# Replacements in a nanobody against a bacterial head-tail adaptor protein

The target is a bacterial head-tail adaptor protein: MPAFSGALDLLFADPNLAQEAWHRDSEGQFTRIRIIMRRNDDVTTFGAARLVSETLRFDVRVSELPAPRPDEQILLGEETFLIQGEPIRDRERLIWTIEAAPA

The starting nanobody, numbered sequentially along its chain: QVQLVESGGGLVQTGDSLRLSCAASGRTFDIVAMGWFRQAPGKERELVAAIEISNGIAYYADFAKGRFTISRDNAKNMLYLRMSSLKPEDTAVYYCAALLPDGRTFSASEFAYWGQGTQVTVSS

Structure prediction before any mutation:
């Protein structure tokens, strides 16, 4: 447990993997976090229609952000993302996986 | 080790504009963000806007977005807040503040250095 969380802290400290961002909660509070970002560009086809979804998945340590909620914001540089749906916590309750879309 | 001095406050009317200034001096090397806070009588100090020093990215409270602009002149070590469309609800003492690297939020309790404040009064 402590060794695993220590290795996780090293992962989020790596500037090649993680980057700084801010979370803004529903009351307007800004919290500095480090995120590992994955872009997920999906193309969905319904018969003759197509949908293009630009969603991102952010991993953030629970220790930095204990209670993220839907519709709160992730601010990355000059870009703002809205949290889509309920954040998913891993089994060990160490990492949130957050799906978000451009605001 | 850091001194912050606000100026530019005063009495104005609803709808007016006003620019606040904050001069920073001393050992400013470690400052990672600067911000404006305000405190109305009987209320807690609240964030108005903040700006990160390294990248110039600004962050605003909801009440300020679209009406207020934070900016910084790095050469002069000056922080500004341009306020437009002022309302009586904006009446408060406005404070300049500086955040050190160990600051994790834009909560007032995490800012290390503060100015003395400048009064802004907006009459109806």
């Amino acid at each position: 447990m402590p060794a695993f969380s220590g290795a996780l802290d090293l992962l989020f400290a790596d500037p090649n993997l993680a980057q700084e961002a801010w979370h803004r909660d529903s009351e307007g509070q800004f919290t500095r976090i480090r995120i590992i970002m994955r872009r997920n560009d999906d193309v969905t086809t319904f018969g003759a229609a197509r949908l293009v979804s630009e969603t991102l998945r952010f991993d953030v340590r629970v220790s930095e952000l204990p209670a993220p909620r839907p519709d709160e914001q992730i601010l990355l540089g000059e870009e703002t993302f809205l949290i889509q749906g309920e954040p998913i916590r891993d089994r060990e309750r160490l990492i949130w996986t957050i799906e978000a879309a451009p605001a | 080790q850091v001194q912050l001095v606000e100026s530019g406050g005063g009495l104005v009317q609803t709808g007016d504009s006003l620019r606040l200034s904050c001069a920073a001096s001393g050992r400013t090397f470690d400052i990672v963000a600067m911000g404006w806070f305000r405190q109305a009588p009987g209320k807690e100090r609240e964030l108005v806007a903040a700006i990160e020093i390294s990248n110039g990215i600004a962050y605003y409270a909801d009440f300020a977005k679209g009406r207020f602009t934070i900016s910084r002149d790095n050469a002069k070590n000056m922080l500004y807040l341009r306020m437009s469309s002022l309302k009586p609800e904006d009446t408060a003492v406005y404070y300049c503040a500086a955040l050190l690297p160990d600051g994790r939020t834009f909560s007032a309790s995490e800012f290390a250095y503060w100015g003395q404040g400048t009064q802004v009064t907006v009459s109806s």

All structures and binding effects here are computed rather than measured, and may be mistaken.

## T105S

Problem: Thr105, in the binder's CDR3 loop, rests against target Thr31. What happens when serine takes its place?

Solution: The modelled interface improves, and this mutant becomes the parent for further replacements. Ser105 only grazes target Trp22, Gln29, Phe30 and Thr31, while binder Glu52 gains packing against Trp22. Removing threonine's branching methyl group may let the loop settle more comfortably.

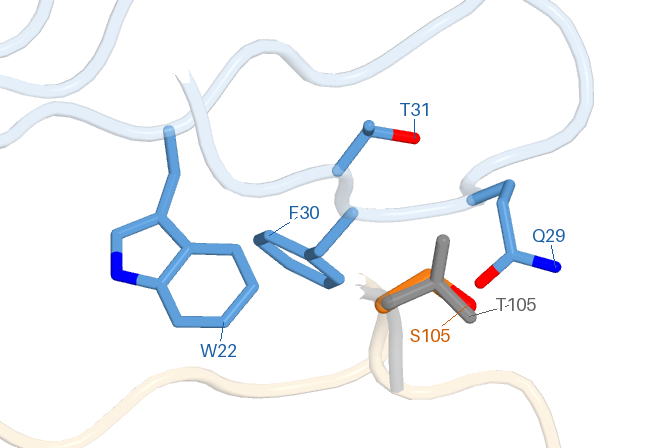
T105S beside target Trp22, Gln29, Phe30 and Thr31, with the old side chain gray, the new one orange and target residues blue. The close-ups each come from a single predicted structure, whose polar contacts are dashed; the discussion ignores those that don't recur across predictions.

## R59 and Y106 in place of Y59 and F106: Y59R+F106Y

Problem: Binder Tyr59, in CDR2, hydrogen-bonds to target Trp22 and lies against Trp22, Phe30 and Leu75. Binder Phe106, in CDR3, covers Trp22 and Phe30 and shares a backbone hydrogen bond with Phe30. How do arginine at 59 and tyrosine at 106 fare together?

Solution: The pair is expected to help, and both are carried forward. Arg59 keeps the packing but trades the Trp22 hydrogen bond for one to the backbone of target Gly77. Tyr106 repeats phenylalanine's contacts, and binder Ser105 now leans on target Thr31. The Gly77 bond may contribute, but this mutant cannot divide the credit.

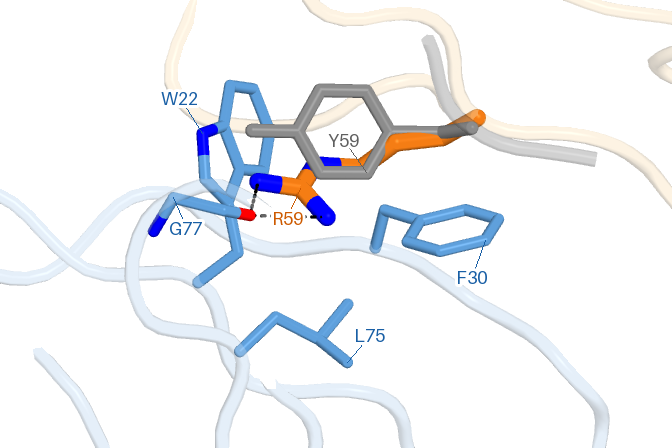
Y59R with target Trp22, Phe30, Leu75 and Gly77.

## Y106V

Problem: The ring of binder Tyr106 meets target Trp22 and Phe30. What does valine do here?

Solution: The modelled interface deteriorates sharply, so Tyr106 stays. No reliable pose emerges. Valine is hydrophobic, but probably too short to cover these aromatic side chains.

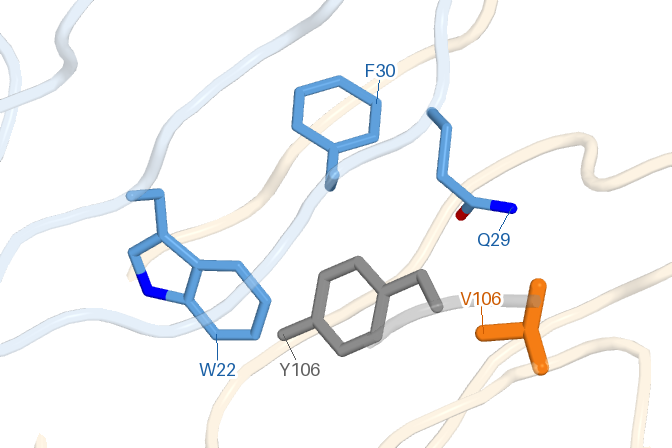
Y106V laid onto the parent's pose, with target Trp22, Gln29 and Phe30.

## R59Y

Problem: Binder Arg59 lies along target Trp22, Phe30 and Leu75 and bonds to the Gly77 backbone. What follows if tyrosine returns while binder Tyr106 remains?

Solution: The reversal is expected to hurt greatly, and the parent keeps Arg59. The mutant cannot be placed on the target with confidence. This isolates a benefit of arginine alongside Tyr106, perhaps from its reach to Gly77.

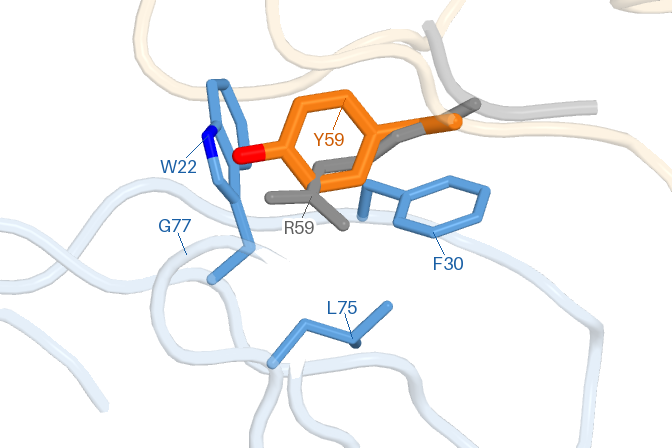
R59Y with target Trp22, Phe30, Leu75 and Gly77.

## I57H

Problem: Ile57, in the binder's CDR2, sits against the target loop residues Gly77 and Glu78. How does histidine compare?

Solution: The modelled interface deteriorates, and Ile57 is retained. His57 touches Gly77 but not Glu78, and binder Arg59 loses its packing with target Trp22. A flat, polar ring may fit this loop less well and unsettle the nearby arginine.

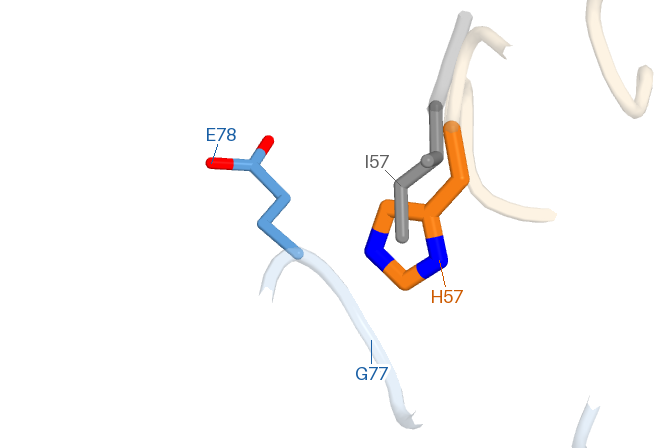
I57H with target Gly77 and Glu78.

## S107N

Problem: Binder Ser107, in CDR3, just brushes target Gln29 in the parent. What is the effect of asparagine?

Solution: The modelled interface is essentially unchanged, so Ser107 stays. Asn107 hydrogen-bonds to Gln29, but that bond may only repay the cost of separating both polar groups from water.

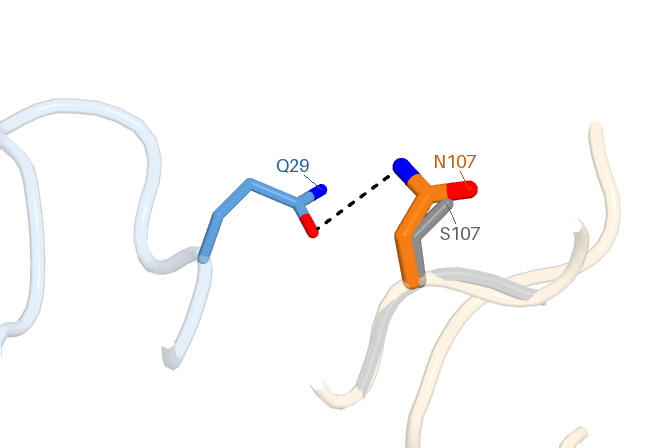
S107N with target Gln29.

## I57K

Problem: Binder Ile57 contacts target Gly77 and the acidic Glu78. What happens with a positively charged lysine?

Solution: Lysine is expected to hurt badly and is not kept. The prediction yields no dependable pose, so there are no new contacts to read. Possibly an exposed glutamate offers too little attraction to make up for isoleucine's compact, nonpolar shape.

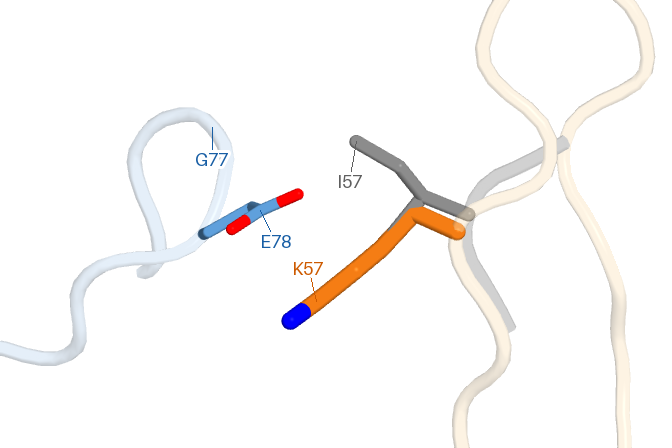
I57K with target Gly77 and Glu78.

## I57R

Problem: Arginine carries its charge on a broad, flat group. How does it fare in place of binder Ile57, against target Gly77 and Glu78?

Solution: The modelled interface deteriorates severely, and the parent stands. Arg57 touches Gly77 and hydrogen-bonds to its backbone, but forms no salt bridge with Glu78. Packing with Glu78 disappears, as does that between binder Arg59 and target Trp22, and these losses probably outweigh the added bond.

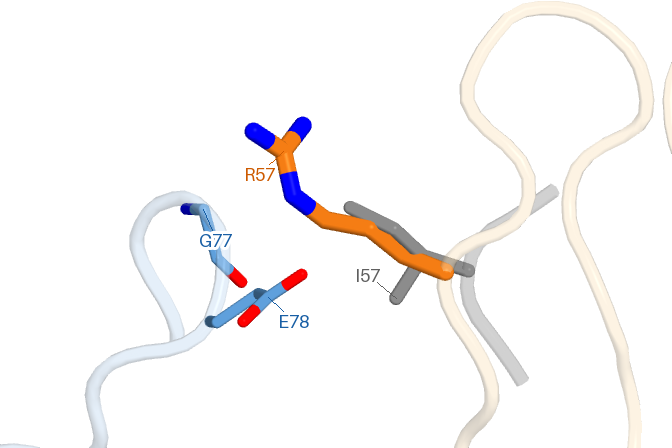
I57R with target Gly77 and Glu78.

## S105R

Problem: Binder Ser105 rests on target Thr31. What does the much longer arginine do?

Solution: It is expected neither to help nor to hurt appreciably, and Ser105 remains. Arg105 lies against target Gln29 and Thr31. Binder Arg104 gains a hydrogen bond to the backbone of target Arg32, and the backbone of binder Tyr106 gains one to Gln29. The position seems to tolerate a long, flexible chain, though the cost of ordering it may cancel the extra contacts.

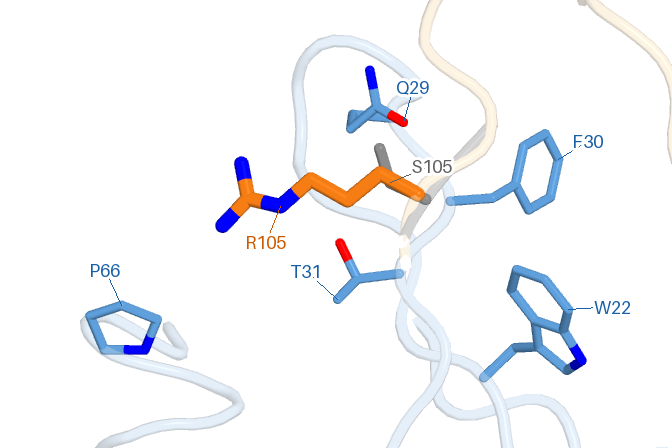
S105R with target Trp22, Gln29, Phe30, Thr31 and Pro66.

## G103S+Y106L

Problem: In the binder's CDR3, the Gly103 backbone hydrogen-bonds to target Arg32, while Tyr106 covers target Trp22 and Phe30. What comes of serine at 103 with leucine at 106?

Solution: Together they are expected to hurt greatly, and neither is adopted. Leu106 preserves the packing and the backbone bond with Phe30. Ser103, however, hardly reaches Arg32, and binder Pro101 also loses its backbone bond to that arginine. A distorted loop is plausible, as is poorer coverage by leucine, and the two cannot be separated here.

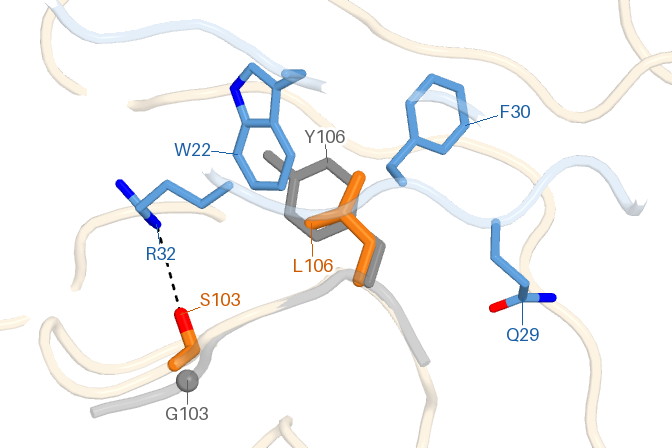
G103S+Y106L with target Trp22, Gln29, Phe30 and Arg32.

## G103E

Problem: Binder Gly103 meets target Arg32 through its backbone. What if glutamate, opposite in charge to arginine, replaces it?

Solution: The modelled interface deteriorates steeply, so glycine stays. No trustworthy arrangement of the complex is found. The loop may need glycine's backbone freedom or its lack of bulk, which a complementary charge cannot supply.

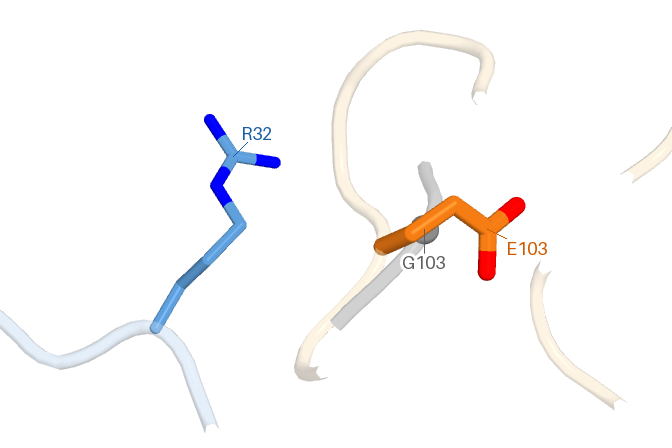
G103E laid onto the parent's pose, with target Arg32.

## Y106K

Problem: Binder Tyr106 lies against target Trp22 and Phe30, and aromatic rings can also interact with cations. How does lysine fare?

Solution: This replacement is expected to hurt severely and is dropped. The binder's placement becomes uncertain. A thin, charged chain probably cannot reproduce the ring's broad contact, and taking its charge out of water would be costly.

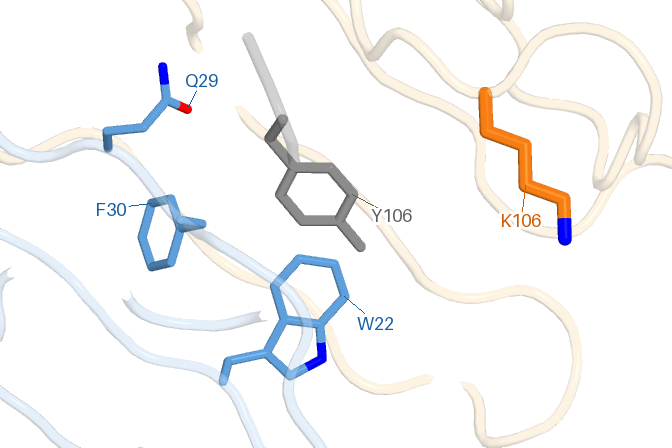
Y106K laid onto the parent's pose, with target Trp22, Gln29 and Phe30.

## V32Y

Problem: Val32, in the binder's CDR1, has no consistent contact with the target. What does tyrosine change?

Solution: The modelled interface improves, and the mutant becomes the parent. Binder Tyr32 both hydrogen-bonds to target Arg32 and lies against it, while binder Arg104 gains a salt bridge with target Glu64. Tyrosine apparently spans a gap that valine cannot, bringing a ring and a hydroxyl that both suit arginine.

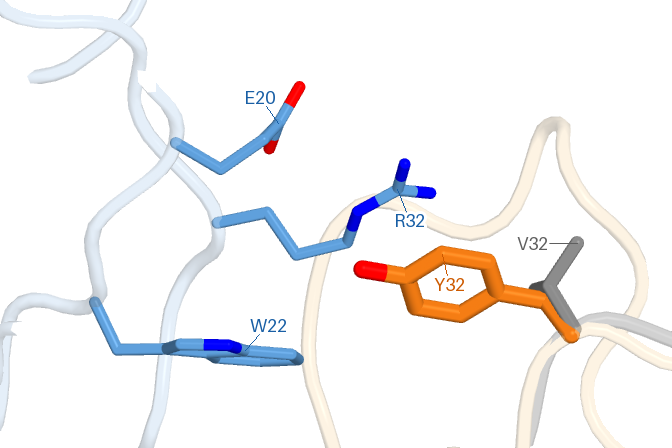
V32Y with target Glu20, Trp22 and Arg32.

## R59Y alongside Tyr32

Problem: In the new parent, binder Arg59 still contacts target Trp22, Phe30, Leu75 and the Gly77 backbone. How does tyrosine compare in this setting?

Solution: The modelled interface deteriorates, though less than with the earlier reversal, and Arg59 stays. Tyr59 keeps the packing and hydrogen-bonds to Trp22 instead of Gly77. Binder Glu52 loses its packing with Trp22, and binder Ser105 with target Thr31. Arginine may therefore support the fit beyond its own contacts.

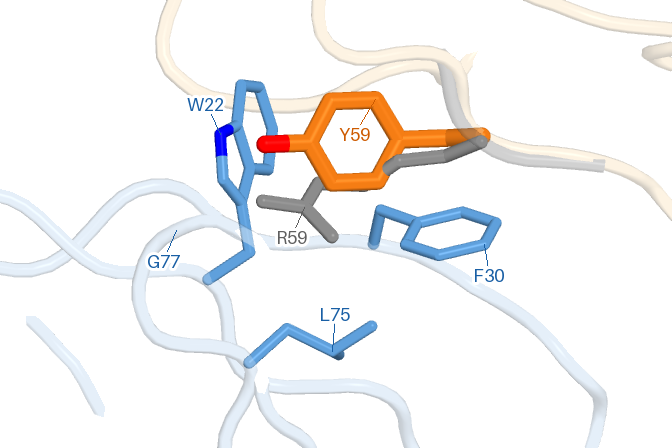
R59Y beside target Trp22, Phe30, Leu75 and Gly77.

## Y106H

Problem: Binder Tyr106 presents its ring to target Trp22 and Phe30. What happens with histidine, another aromatic residue?

Solution: Histidine is expected to hurt a great deal, and the parent is unchanged. The prediction settles on no convincing pose. Aromatic character alone seems insufficient, since histidine is smaller and more polar than tyrosine or phenylalanine.

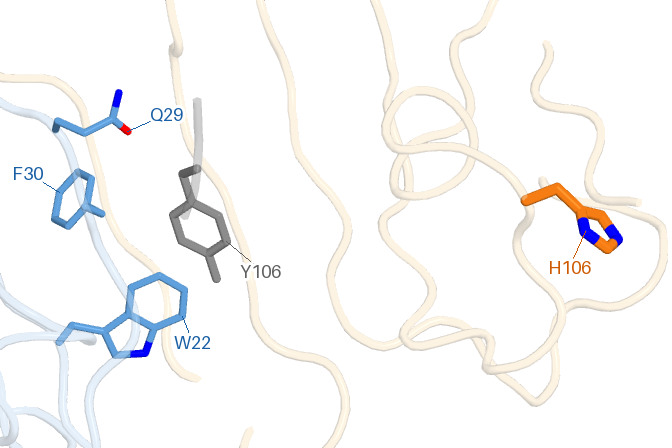
Y106H laid onto the parent's pose, with target Trp22, Gln29 and Phe30.

## S105Y

Problem: Binder Ser105 touches target Thr31. What is the effect of tyrosine, which carries its hydroxyl on a ring?

Solution: The modelled interface deteriorates drastically, so serine is retained. The complex has no reliable geometry to inspect. Size alone is an unlikely cause, since arginine is tolerated, but a rigid ring may be unable to bend away from the target strand.

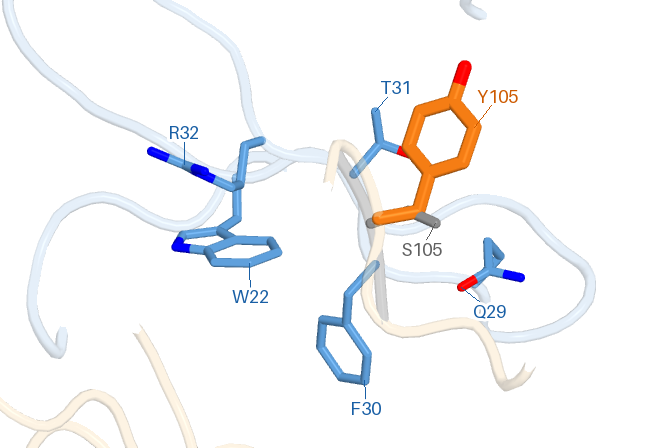
S105Y laid onto the parent's pose, with target Trp22, Gln29, Phe30, Thr31 and Arg32.

## I57T

Problem: Binder Ile57 nestles against target Gly77 and Glu78. How does threonine, similarly branched but smaller and polar, compare?

Solution: It is expected to hurt heavily, and Ile57 stays. Thr57 makes no lasting contact with the target, and binder Arg59 again loses its packing with target Trp22. Isoleucine's reach and nonpolar surface appear to matter beyond its branching.

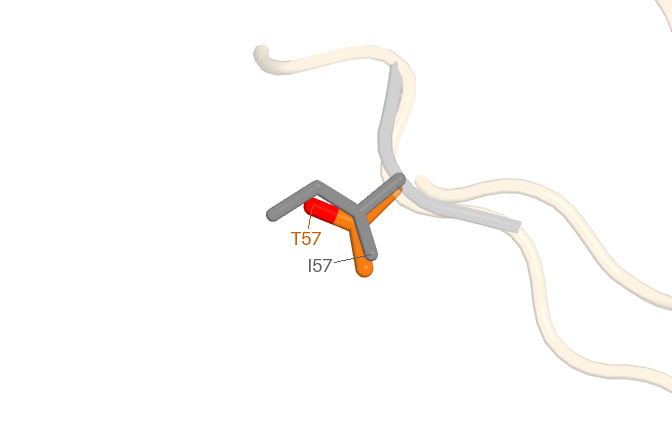
I57T with the parent laid onto the mutant's pose and no target residues drawn.

## I57L+S105M

Problem: Binder Ile57 meets target Gly77 and Glu78, and binder Ser105 meets target Thr31. What follows from leucine at 57 with methionine at 105?

Solution: The modelled interface deteriorates greatly, and neither replacement is kept. Leu57 still touches Gly77 and Glu78, and Met105 lies against target Gln29 and Thr31. Yet the binder shifts on the target, and its Arg59 loses the hydrogen bond to the Gly77 backbone. That shift may explain the result, but either replacement, or both, could cause it.

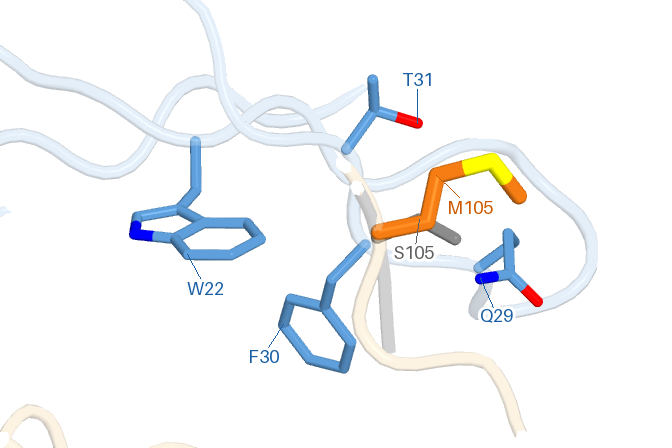
S105M with target Trp22, Gln29, Phe30 and Thr31.

## V32Y+Y59R+T105S+F106Y

The best design overall carries these four replacements: QVQLVESGGGLVQTGDSLRLSCAASGRTFDIYAMGWFRQAPGKERELVAAIEISNGIARYADFAKGRFTISRDNAKNMLYLRMSSLKPEDTAVYYCAALLPDGRSYSASEFAYWGQGTQVTVSS

Its modelled interface improves greatly on that of the starting nanobody and is predicted with confidence.

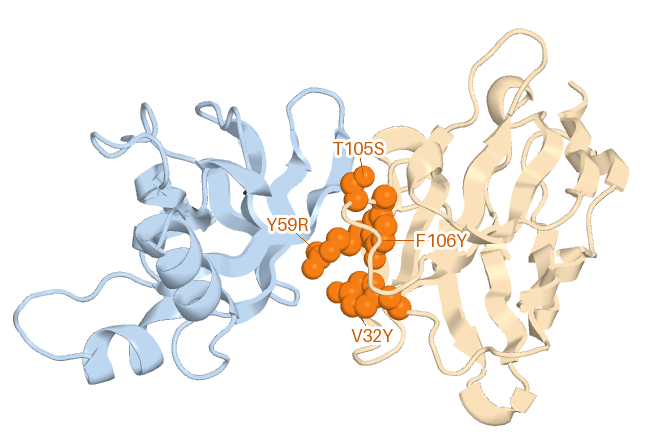
The whole final complex, with the target pale blue, the binder pale orange and the side chains changed by V32Y+Y59R+T105S+F106Y as orange spheres.

## What the predictions favor

The predictions favor a binder that covers target Trp22 and Phe30 from both CDR2 and CDR3. At binder position 106, that means a large aromatic ring: tyrosine and phenylalanine make the same contacts, and neither is tested alone against the other. At 59, arginine is preferred to tyrosine, probably because it covers this patch and target Leu75 while reaching the Gly77 backbone. Binder Leu47 and Glu52 complete the packing around the rings. Against target Gly77 and Glu78, isoleucine is the most favored residue tried at binder position 57.

Target Arg32 is the other focus. It is held by a tyrosine at binder position 32 and by the CDR3 backbone at Pro101, Gly103 and Arg104, with glycine favored at 103. Serine suits binder position 105, where arginine is also tolerated, and serine and asparagine do about equally well at 107. Salt bridges from binder Arg104 to target Glu64 and from binder Asp62 to target Arg24 appear in the model, though no mutant replaces those residues.

The predictions argue against small or charged residues or histidine at binder position 106, polar or positive residues at 57, tyrosine at 105 and glutamate at 103. On this surface, an added hydrogen bond or a nearby opposite charge is not expected to make up for lost packing or a disturbed backbone fit.